Biochemist: An asparagine sits in a short loop between two helices of our target, a DNA-binding helix-turn-helix protein from Erysipelotrichales. The binder facing it is an antibody Fv, numbered sequentially along each chain.

The target sequence is: MESNKSTRIRPIPYDKEDKELLKEMGKKINRLRVEKNLTQNELANMAGVHKNFICIIENGVQNPSLLSLYHIIRVLDTSLYEFFGGIYGK

The starting antibody is: VH: QVHLVQSGAEVKKPGASVKVSCKASGYTFTNSDMHWVRQAPGQRLEWMGWIHPRYGVTRYSQKFQDRVTITRDTSASTAYMELSSLRSEDTAVYYCALSSGRGGSSGLQIWGQGTMVTVSS VL: DIVMTQSPDSLAVSLGERATINCKSSQNLFHKQIEKNSLAWYQQKPGQPPKLLFYWASTRASGVPDRFSGSGSGTDFTLTISSLQAEDVAVYYCHQSYSNQQTFGGGTKVEIK

Co-folded model of the target and the binder:
Amino acid sequence: MESNKSTRIRPIPYDKEDKELLKEMGKKINRLRVEKNLTQNELANMAGVHKNFICIIENGVQNPSLLSLYHIIRVLDTSLYEFFGGIYGK
Amino acid sequence: QVHLVQSGAEVKKPGASVKVSCKASGYTFTNSDMHWVRQAPGQRLEWMGWIHPRYGVTRYSQKFQDRVTITRDTSASTAYMELSSLRSEDTAVYYCALSSGRGGSSGLQIWGQGTMVTVSS
Amino acid sequence: DIVMTQSPDSLAVSLGERATINCKSSQNLFHKQIEKNSLAWYQQKPGQPPKLLFYWASTRASGVPDRFSGSGSGTDFTLTISSLQAEDVAVYYCHQSYSNQQTFGGGTKVEIK
């Protein structure tokens, strides 16, 4: 079955502000993980994500889904509100 | 208010195993890593490993990883440390302990009373 | 493993005088990401479990008297008791949680002179 490509919404290319947000999110995840004395593999295991995913997110390379981000920050004992309270796109 | 109560003293022969329990109360058991630390008479403290009770993820000291198993029962708010193939040098007091503050790098704030394990023939 | 070396092994200090305990790590304990050293101090009296005094080298744990202070960074750390009291007679341990393989110092026994 051919996907209905004429009705799909195309991903918006990442602009400078998007990339900056991903970098700041990655830095905060890295900081919180180090504070809890967790390896990337341990955090991935606890959050139910692939082991490479934490590395990629911490480096600001990939836009995580909302639920993936939520599972990660829950392991880090924070909420979406607290996590974004000090992060902001320019 | 937070308490860690460990099982009683044990006497074992070389080659046996011991399983020490650590019952937690006064906090949400699944929110903090549970560490195990031992101290042989007159010796320094030795870290053995930890478990995150909610997720069951463990980290072991390389020295003990072949002989130690750390588990938990979340419904009983209890952690366990099992050390197998006991030797006389395993004679020590075994402690469970909880991380303080928000992060696991923030020291061990709450300690159990200790469990003396004596290994002799 | 990160080797934690304490000095002195034992220390006798008159009541009311300053006691100084040093801890040296074989590797840098500073995490740039959190701007903290993963170094803790414990007090242990005979027959008792250790009691946390400081974490992150200089952050005071709950219920620790003001006469205690923790300082240092990187590889060199100091625990200071500014005015020794009788109840401060104990063995003091440093502890690193920087690496996956946590280790303790050999301890410093503090006695009244």

How do they meet?

Structural biologist: All structures and outcomes here are computed, with no experiment behind them. That asparagine, target Asn37, hydrogen-bonds with the backbone of light-chain Ser97. Heavy-chain Trp50, His52, Tyr55 and Val57 gather around target Met46, and heavy-chain Arg59 forms a salt bridge with target Glu42. Light-chain His31, Gln33 and Ile34 lie along the helix preceding the loop. This is our baseline until a design improves on it.

Biochemist: Would heavy-chain Y55R + G103F be expected to raise or lower binding?

Structural biologist: Neither, most likely, so the baseline stays. In CDR-H2, Tyr55 rests against target Met46 and Val75. Arginine keeps the methionine contact and trades the valine for target Gly48 and a hydrogen bond to the Asn45 backbone. In CDR-H3, Phe103 finds no lasting partner. Elsewhere, heavy-chain Ser105 gains a bond to the target Lys36 backbone, while heavy-chain Arg54 approaches the like-charged target Arg74. Gains and costs may cancel.

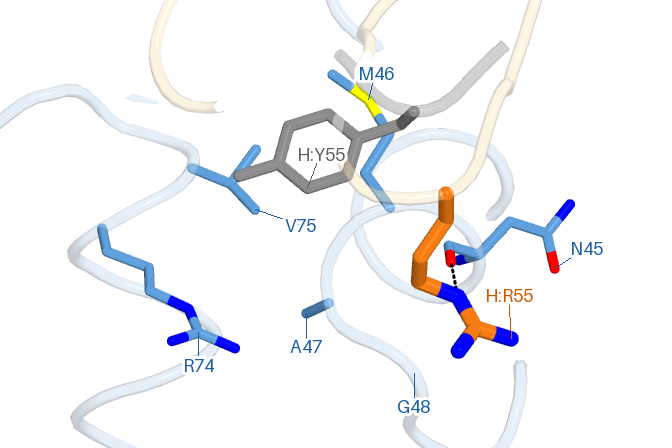
Heavy-chain Y55R near target Asn45, Met46, Gly48 and Val75, with the old side chain gray, the new one orange and the target blue. Only one of the repeated predictions is pictured each time, with dashes for its possible hydrogen bonds; the text counts only contacts that most of the models share.

Biochemist: I'm deciding whether to order heavy-chain N31S + light-chain I34P. Is it predicted to bind better or worse?

Structural biologist: Far worse, by prediction, and it is dropped. Heavy-chain Asn31 only grazes target Asp77, whereas light-chain Ile34 sits against target Arg31, Val34 and Glu35. The edited antibody cannot be placed reliably on the target. Proline may remove useful packing and distort CDR-L1, but this design cannot separate the edits.

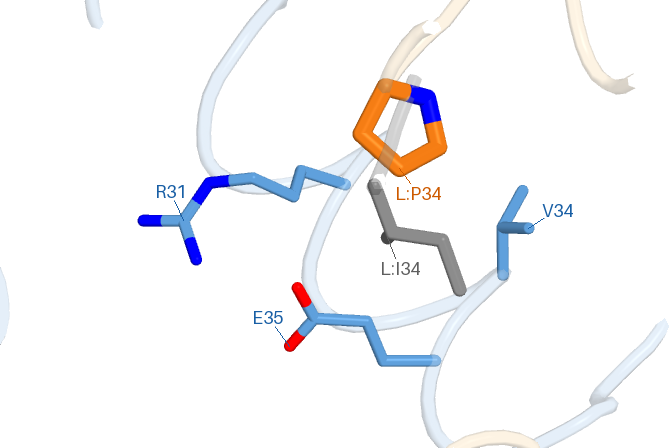
Light-chain I34P beside target Arg31, Val34 and Glu35.

Biochemist: Does heavy-chain S99A undermine what the baseline does well?

Structural biologist: No, it is predicted to keep pace. Neither serine nor alanine at this CDR-H3 position holds on to the target, so the hydroxyl looks dispensable. With nothing gained, serine stays.

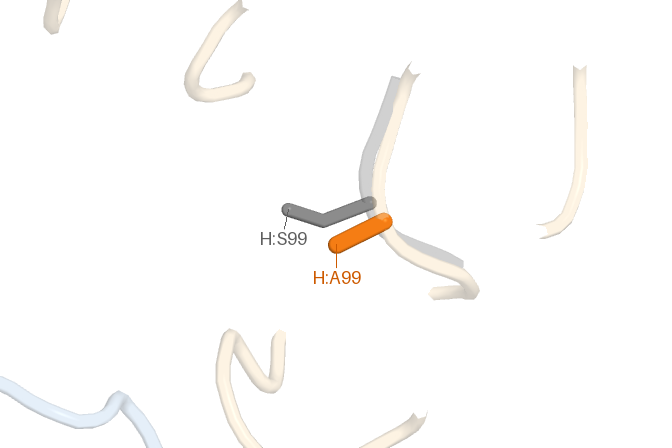
Heavy-chain S99A, with no target residue close enough to draw.

Biochemist: What would you expect heavy-chain G103R to do to binding strength?

Structural biologist: Probably nothing. The glycine brushes target Glu35 and Lys36. Arginine could in principle pair with that glutamate, but it settles on no partner in the model and is not kept.

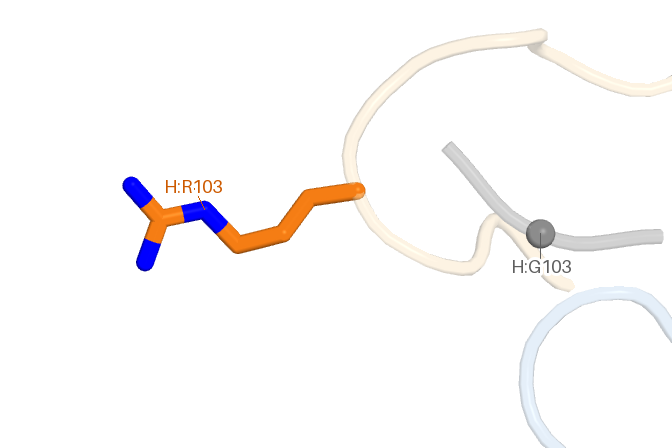
Heavy-chain G103R, with the old binder laid onto the new pose and no target residue in range.

Biochemist: Is it true that light-chain Q33N would leave predicted binding unaffected?

Structural biologist: Yes, essentially, in the prediction. Glutamine leans on target Asn30, and the shorter asparagine hydrogen-bonds to it instead. Such a bond may do little more than replace one with water. The baseline stands.

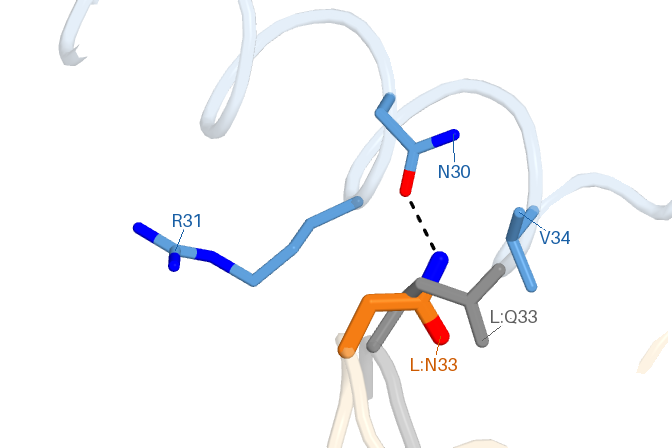
Light-chain Q33N beside target Asn30, Arg31 and Val34.

Biochemist: Give a verdict on heavy-chain G103F + light-chain Q33N: is modelled binding tighter, looser or the same?

Structural biologist: The same, as computed. This time the phenylalanine lies against target Glu35, and the asparagine both touches and hydrogen-bonds to target Asn30. The added contact brings no evident advantage, so neither edit is retained.

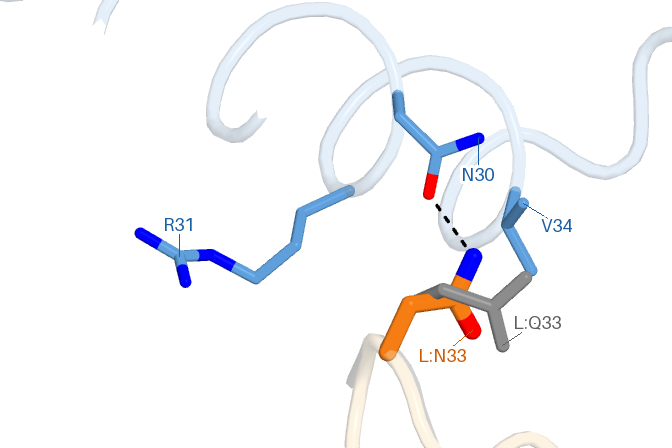
Light-chain Q33N in the paired design, with target Asn30, Arg31 and Val34.

Biochemist: Relative to the baseline, would heavy-chain S105G + light-chain Y98F be expected to raise or lower binding?

Structural biologist: It is predicted to leave binding unchanged, and the baseline holds. Heavy-chain Ser105 hydrogen-bonds to the backbone of target Glu35, while glycine makes only glancing contact. Light-chain residue 98 skims target Asn37 with or without its hydroxyl. The serine's bonds seem less important than they look.

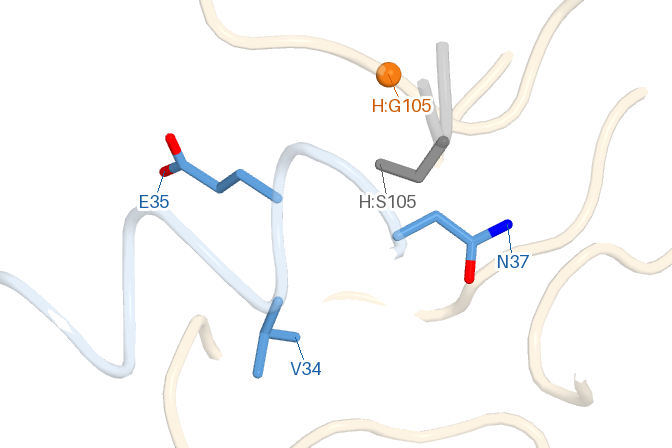
Heavy-chain S105G near target Val34, Glu35 and Asn37.

Biochemist: If I order light-chain S99G, should I expect better or worse binding?

Structural biologist: Better, the prediction says, and it becomes the baseline. This CDR-L3 serine hardly reaches target Asn37, but glycine hydrogen-bonds to it through the backbone. Glycine permits backbone angles that other residues resist, which may let the loop turn toward the asparagine. Heavy-chain Arg102 also gains a salt bridge with target Glu35.

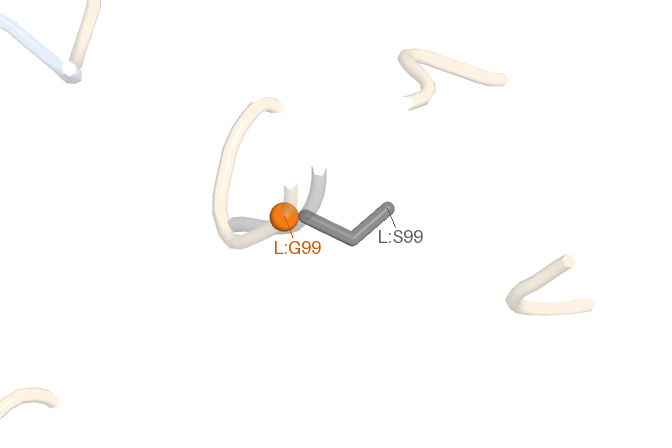
Light-chain S99G, with no target residue drawn.

Biochemist: Does heavy-chain G101K undermine that baseline?

Structural biologist: No, modelled binding stays level. Gly101 in CDR-H3 has no stable contact, and lysine gains a hydrogen bond to target Lys36. That bond uses the binder's backbone, leaving the added charge without an evident role. Glycine remains.

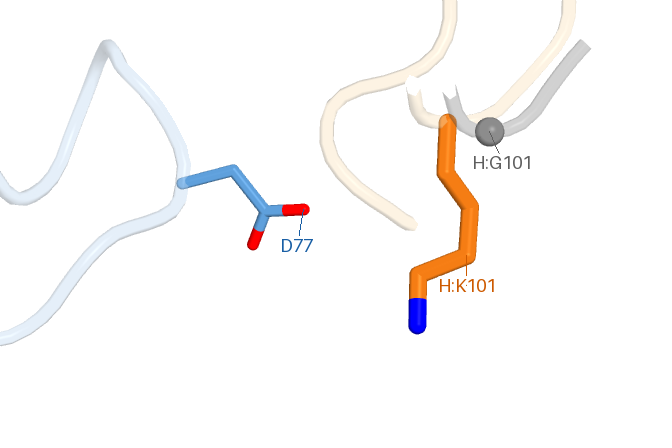
Heavy-chain G101K near target Asp77.

Biochemist: What, if anything, is heavy-chain G101K + S105A expected to do to binding?

Structural biologist: Probably nothing, so the baseline is unchanged. The lysine again bonds to target Lys36 and now also meets target Asp77. Alanine loses the serine hydroxyl's bond to target Glu35 but preserves the backbone pairing and close contact. Light-chain Trp56 loses touch with that glutamate, perhaps offsetting any gain.

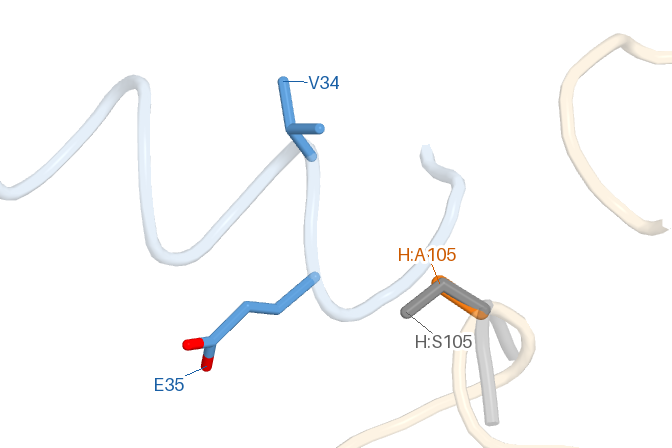
Heavy-chain S105A beside target Val34 and Glu35.

Biochemist: Would heavy-chain D33I + light-chain Q33E leave computed binding unaffected?

Structural biologist: No, predicted binding rises, and both edits join the baseline. In CDR-H1, an aspartate without a target partner becomes an isoleucine just reaching target Leu38, plausibly a better neighbor for that nonpolar side chain. Light-chain residue 33 rests on target Val34 before and after. The heavy-chain Arg102 backbone also gains a bond to target Lys36. This comparison alone cannot divide the credit.

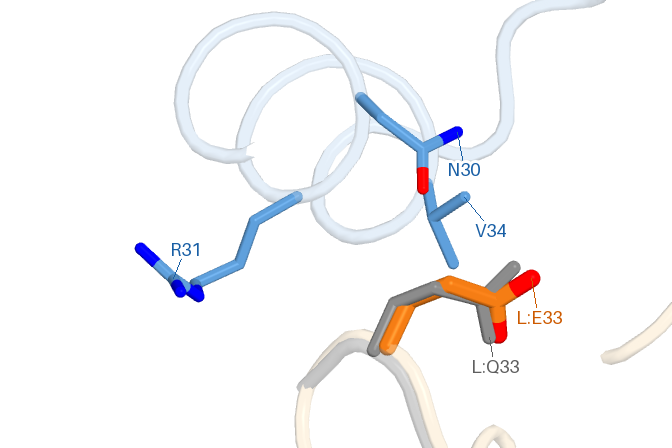
Light-chain Q33E alongside target Asn30, Arg31 and Val34.

Biochemist: Your verdict on heavy-chain G103I: is predicted binding tighter, looser or the same?

Structural biologist: The same in the model, and it is set aside. Isoleucine gives up glycine's faint contact with target Glu35 and Lys36. Heavy-chain Ser105 settles against target Lys36 and Asn37, but heavy-chain Arg54 again nears the positive target Arg74. Aromatic, charged and branched side chains at heavy-chain 103 all seem merely tolerated.

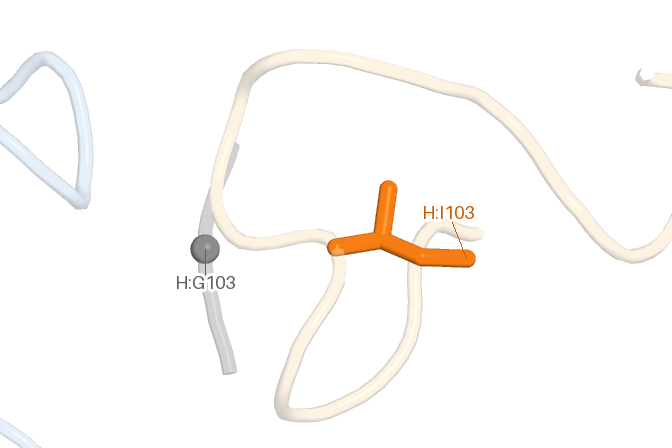
Heavy-chain G103I, with the old binder overlaid on the new pose and no target residue near enough to show.

Biochemist: Is heavy-chain G104N + S105Q predicted to raise or lower binding?

Structural biologist: Most likely neither. Both original residues pair with the backbone of target Glu35. Those bonds go, and the glutamine finds no partner, but the asparagine bonds to the backbone of target Lys36. CDR-H3 seems able to swap one attachment for another. The baseline stays.

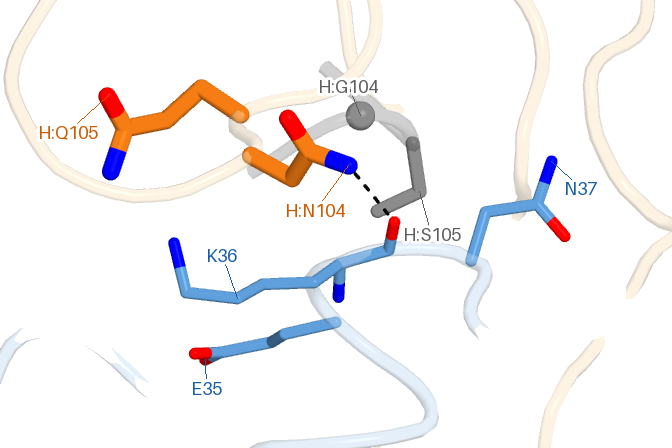
Heavy-chain G104N + S105Q near target Glu35, Lys36 and Asn37, with the old binder laid onto the new pose.

Biochemist: I'm considering ordering heavy-chain S100T + S105A. Is it better or worse than the baseline?

Structural biologist: Better; computed binding improves, and both edits carry forward. Heavy-chain residue 100 has no steady contact either way, and alanine exchanges serine's bonds to target Glu35 for light contact with target residues 35 to 37. The gains are nearby: the heavy-chain Gly101 backbone takes over from Arg102 in bonding to target Lys36, and the heavy-chain Gly104 backbone bonds to target Asn37. That suggests a reshaped loop, though neither edit is tested alone.

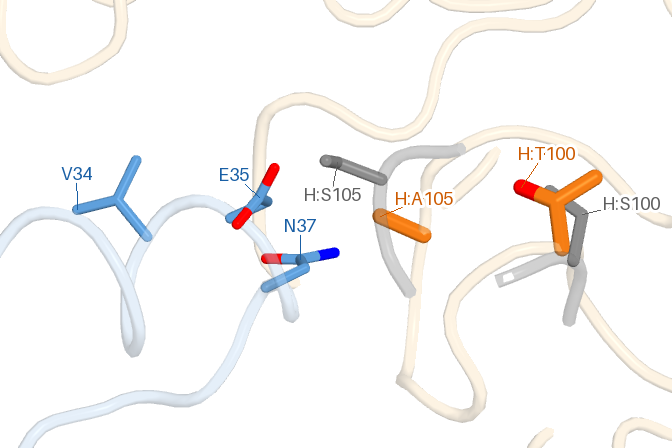
Heavy-chain S100T + S105A with target Val34, Glu35 and Asn37.

Biochemist: Does light-chain I34D undermine what the baseline does well?

Structural biologist: Yes, predicted binding falls sharply, so isoleucine stays. It covers target Val34 and neighboring Arg31 and Glu35. With aspartate, the antibody adopts a different pose, placing that residue by target Thr39 and bonding it to the backbone of target Gln40 and Asn41. A carboxylate probably fits poorly against a valine and beside a glutamate. The earlier proline design is also consistent with a need for isoleucine's packing.

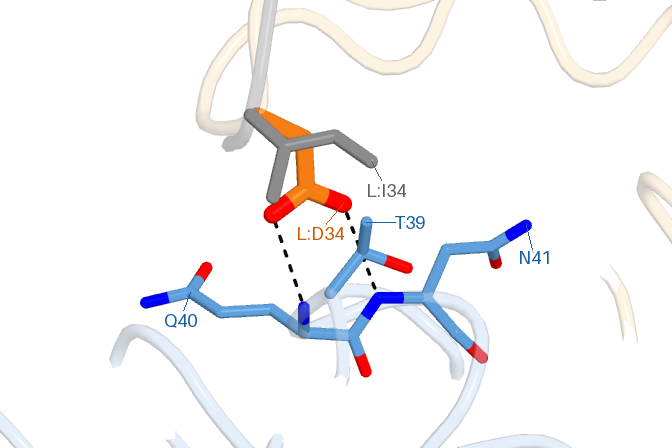
Light-chain I34D near target Thr39, Gln40 and Asn41, with the old binder overlaid on the new pose.

Biochemist: What do you expect heavy-chain R102G to do to binding strength?

Structural biologist: Probably nothing, and it is not adopted. The arginine's salt bridge, which in this baseline is with target Asp77, disappears, as does the bond from heavy-chain Gly104 to target Asn37. The contacts don't explain why those losses are tolerated.

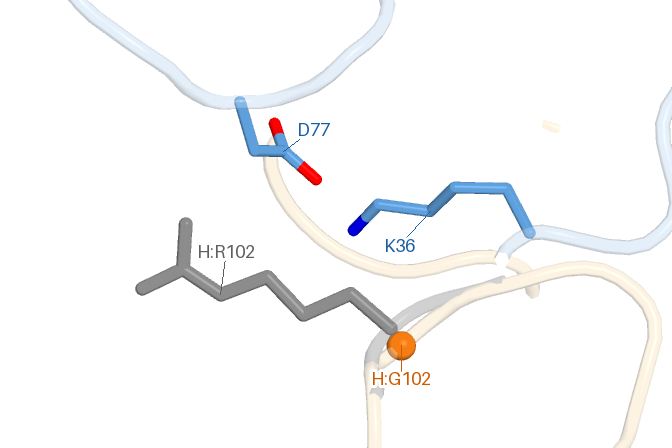
Heavy-chain R102G near target Lys36 and Asp77.

Biochemist: Is it true that light-chain G99S + N100D would leave modelled binding unaffected?

Structural biologist: No, binding is expected to drop, and the pair is rejected. With serine restored, the backbone bond to target Asn37 is gone. Heavy-chain Gly101 and Gly104 also lose their bonds to the target's Lys36 and Asn37 stretch. Light-chain residue 100 only skims target Thr39 in either form. The result fits glycine's earlier benefit, although the new charge may contribute.

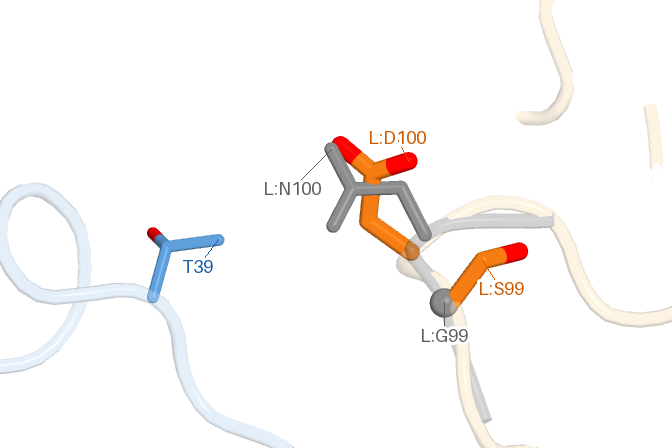
Light-chain G99S + N100D beside target Thr39.

Biochemist: And light-chain E33Q: is it expected to be tighter, looser or the same?

Structural biologist: The same, by prediction, so glutamate stays. It lies against target Asn30 and Val34, while glutamine only brushes those and target Arg31. Since this reversal has no clear cost, heavy-chain D33I probably accounts for the gain when the two arrive together, though the background now differs.

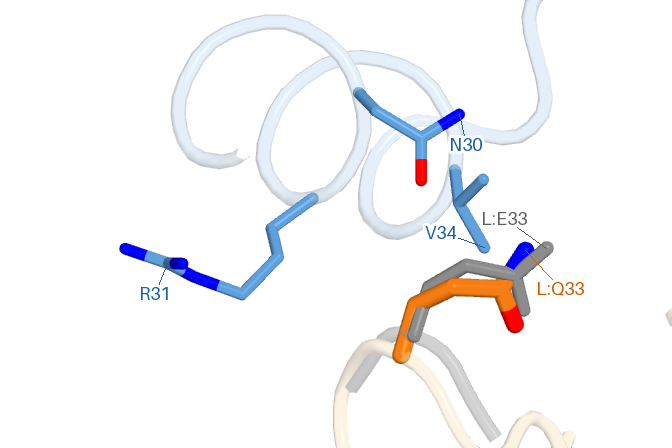
Light-chain E33Q beside target Asn30, Arg31 and Val34.

Biochemist: Which design comes out best overall?

Structural biologist: The one with heavy-chain D33I + S100T + S105A and light-chain Q33E + S99G. It is predicted to be far better than the start, with a confidently modelled interface.

Its sequence is: VH: QVHLVQSGAEVKKPGASVKVSCKASGYTFTNSIMHWVRQAPGQRLEWMGWIHPRYGVTRYSQKFQDRVTITRDTSASTAYMELSSLRSEDTAVYYCALSTGRGGASGLQIWGQGTMVTVSS VL: DIVMTQSPDSLAVSLGERATINCKSSQNLFHKEIEKNSLAWYQQKPGQPPKLLFYWASTRASGVPDRFSGSGSGTDFTLTISSLQAEDVAVYYCHQSYGNQQTFGGGTKVEIK

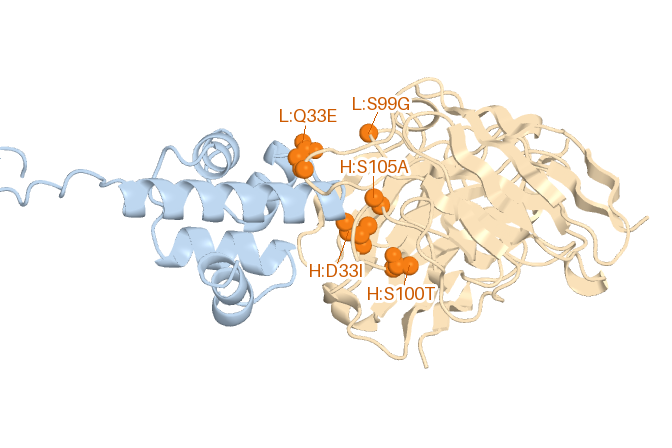
The final complex, with the target pale blue, the binder pale orange and side chains that differ from the start as orange spheres.

Biochemist: So what does this target want from a binder?

Structural biologist: The predictions favor backbone hydrogen bonds around its loop, with nonpolar contact on either side. Target Asn37 is met by the backbones of light-chain Ser97 and Gly99 and heavy-chain Gly104, and target Lys36 by heavy-chain Gly101 and Gly104. Glycine at light-chain 99 is the clearest single gain. Heavy-chain Thr100 with Ala105 seems to help by shaping CDR-H3.

On one side, they favor hydrophobic Ile34 of the light chain against target Val34, with light-chain Trp56 and Lys36 meeting target Glu35. On the other, the CDR-H2 aromatics surround target Met46 and heavy-chain Arg59 pairs with target Glu42, contacts that persist but go mostly untested. Nearby, isoleucine appears preferable to aspartate at heavy-chain 33.

They argue against aspartate, and probably proline, at light-chain 34, and against restoring serine at light-chain 99. Larger side chains at heavy-chain 101, 103 and 104 bring no predicted benefit, even when they add a contact.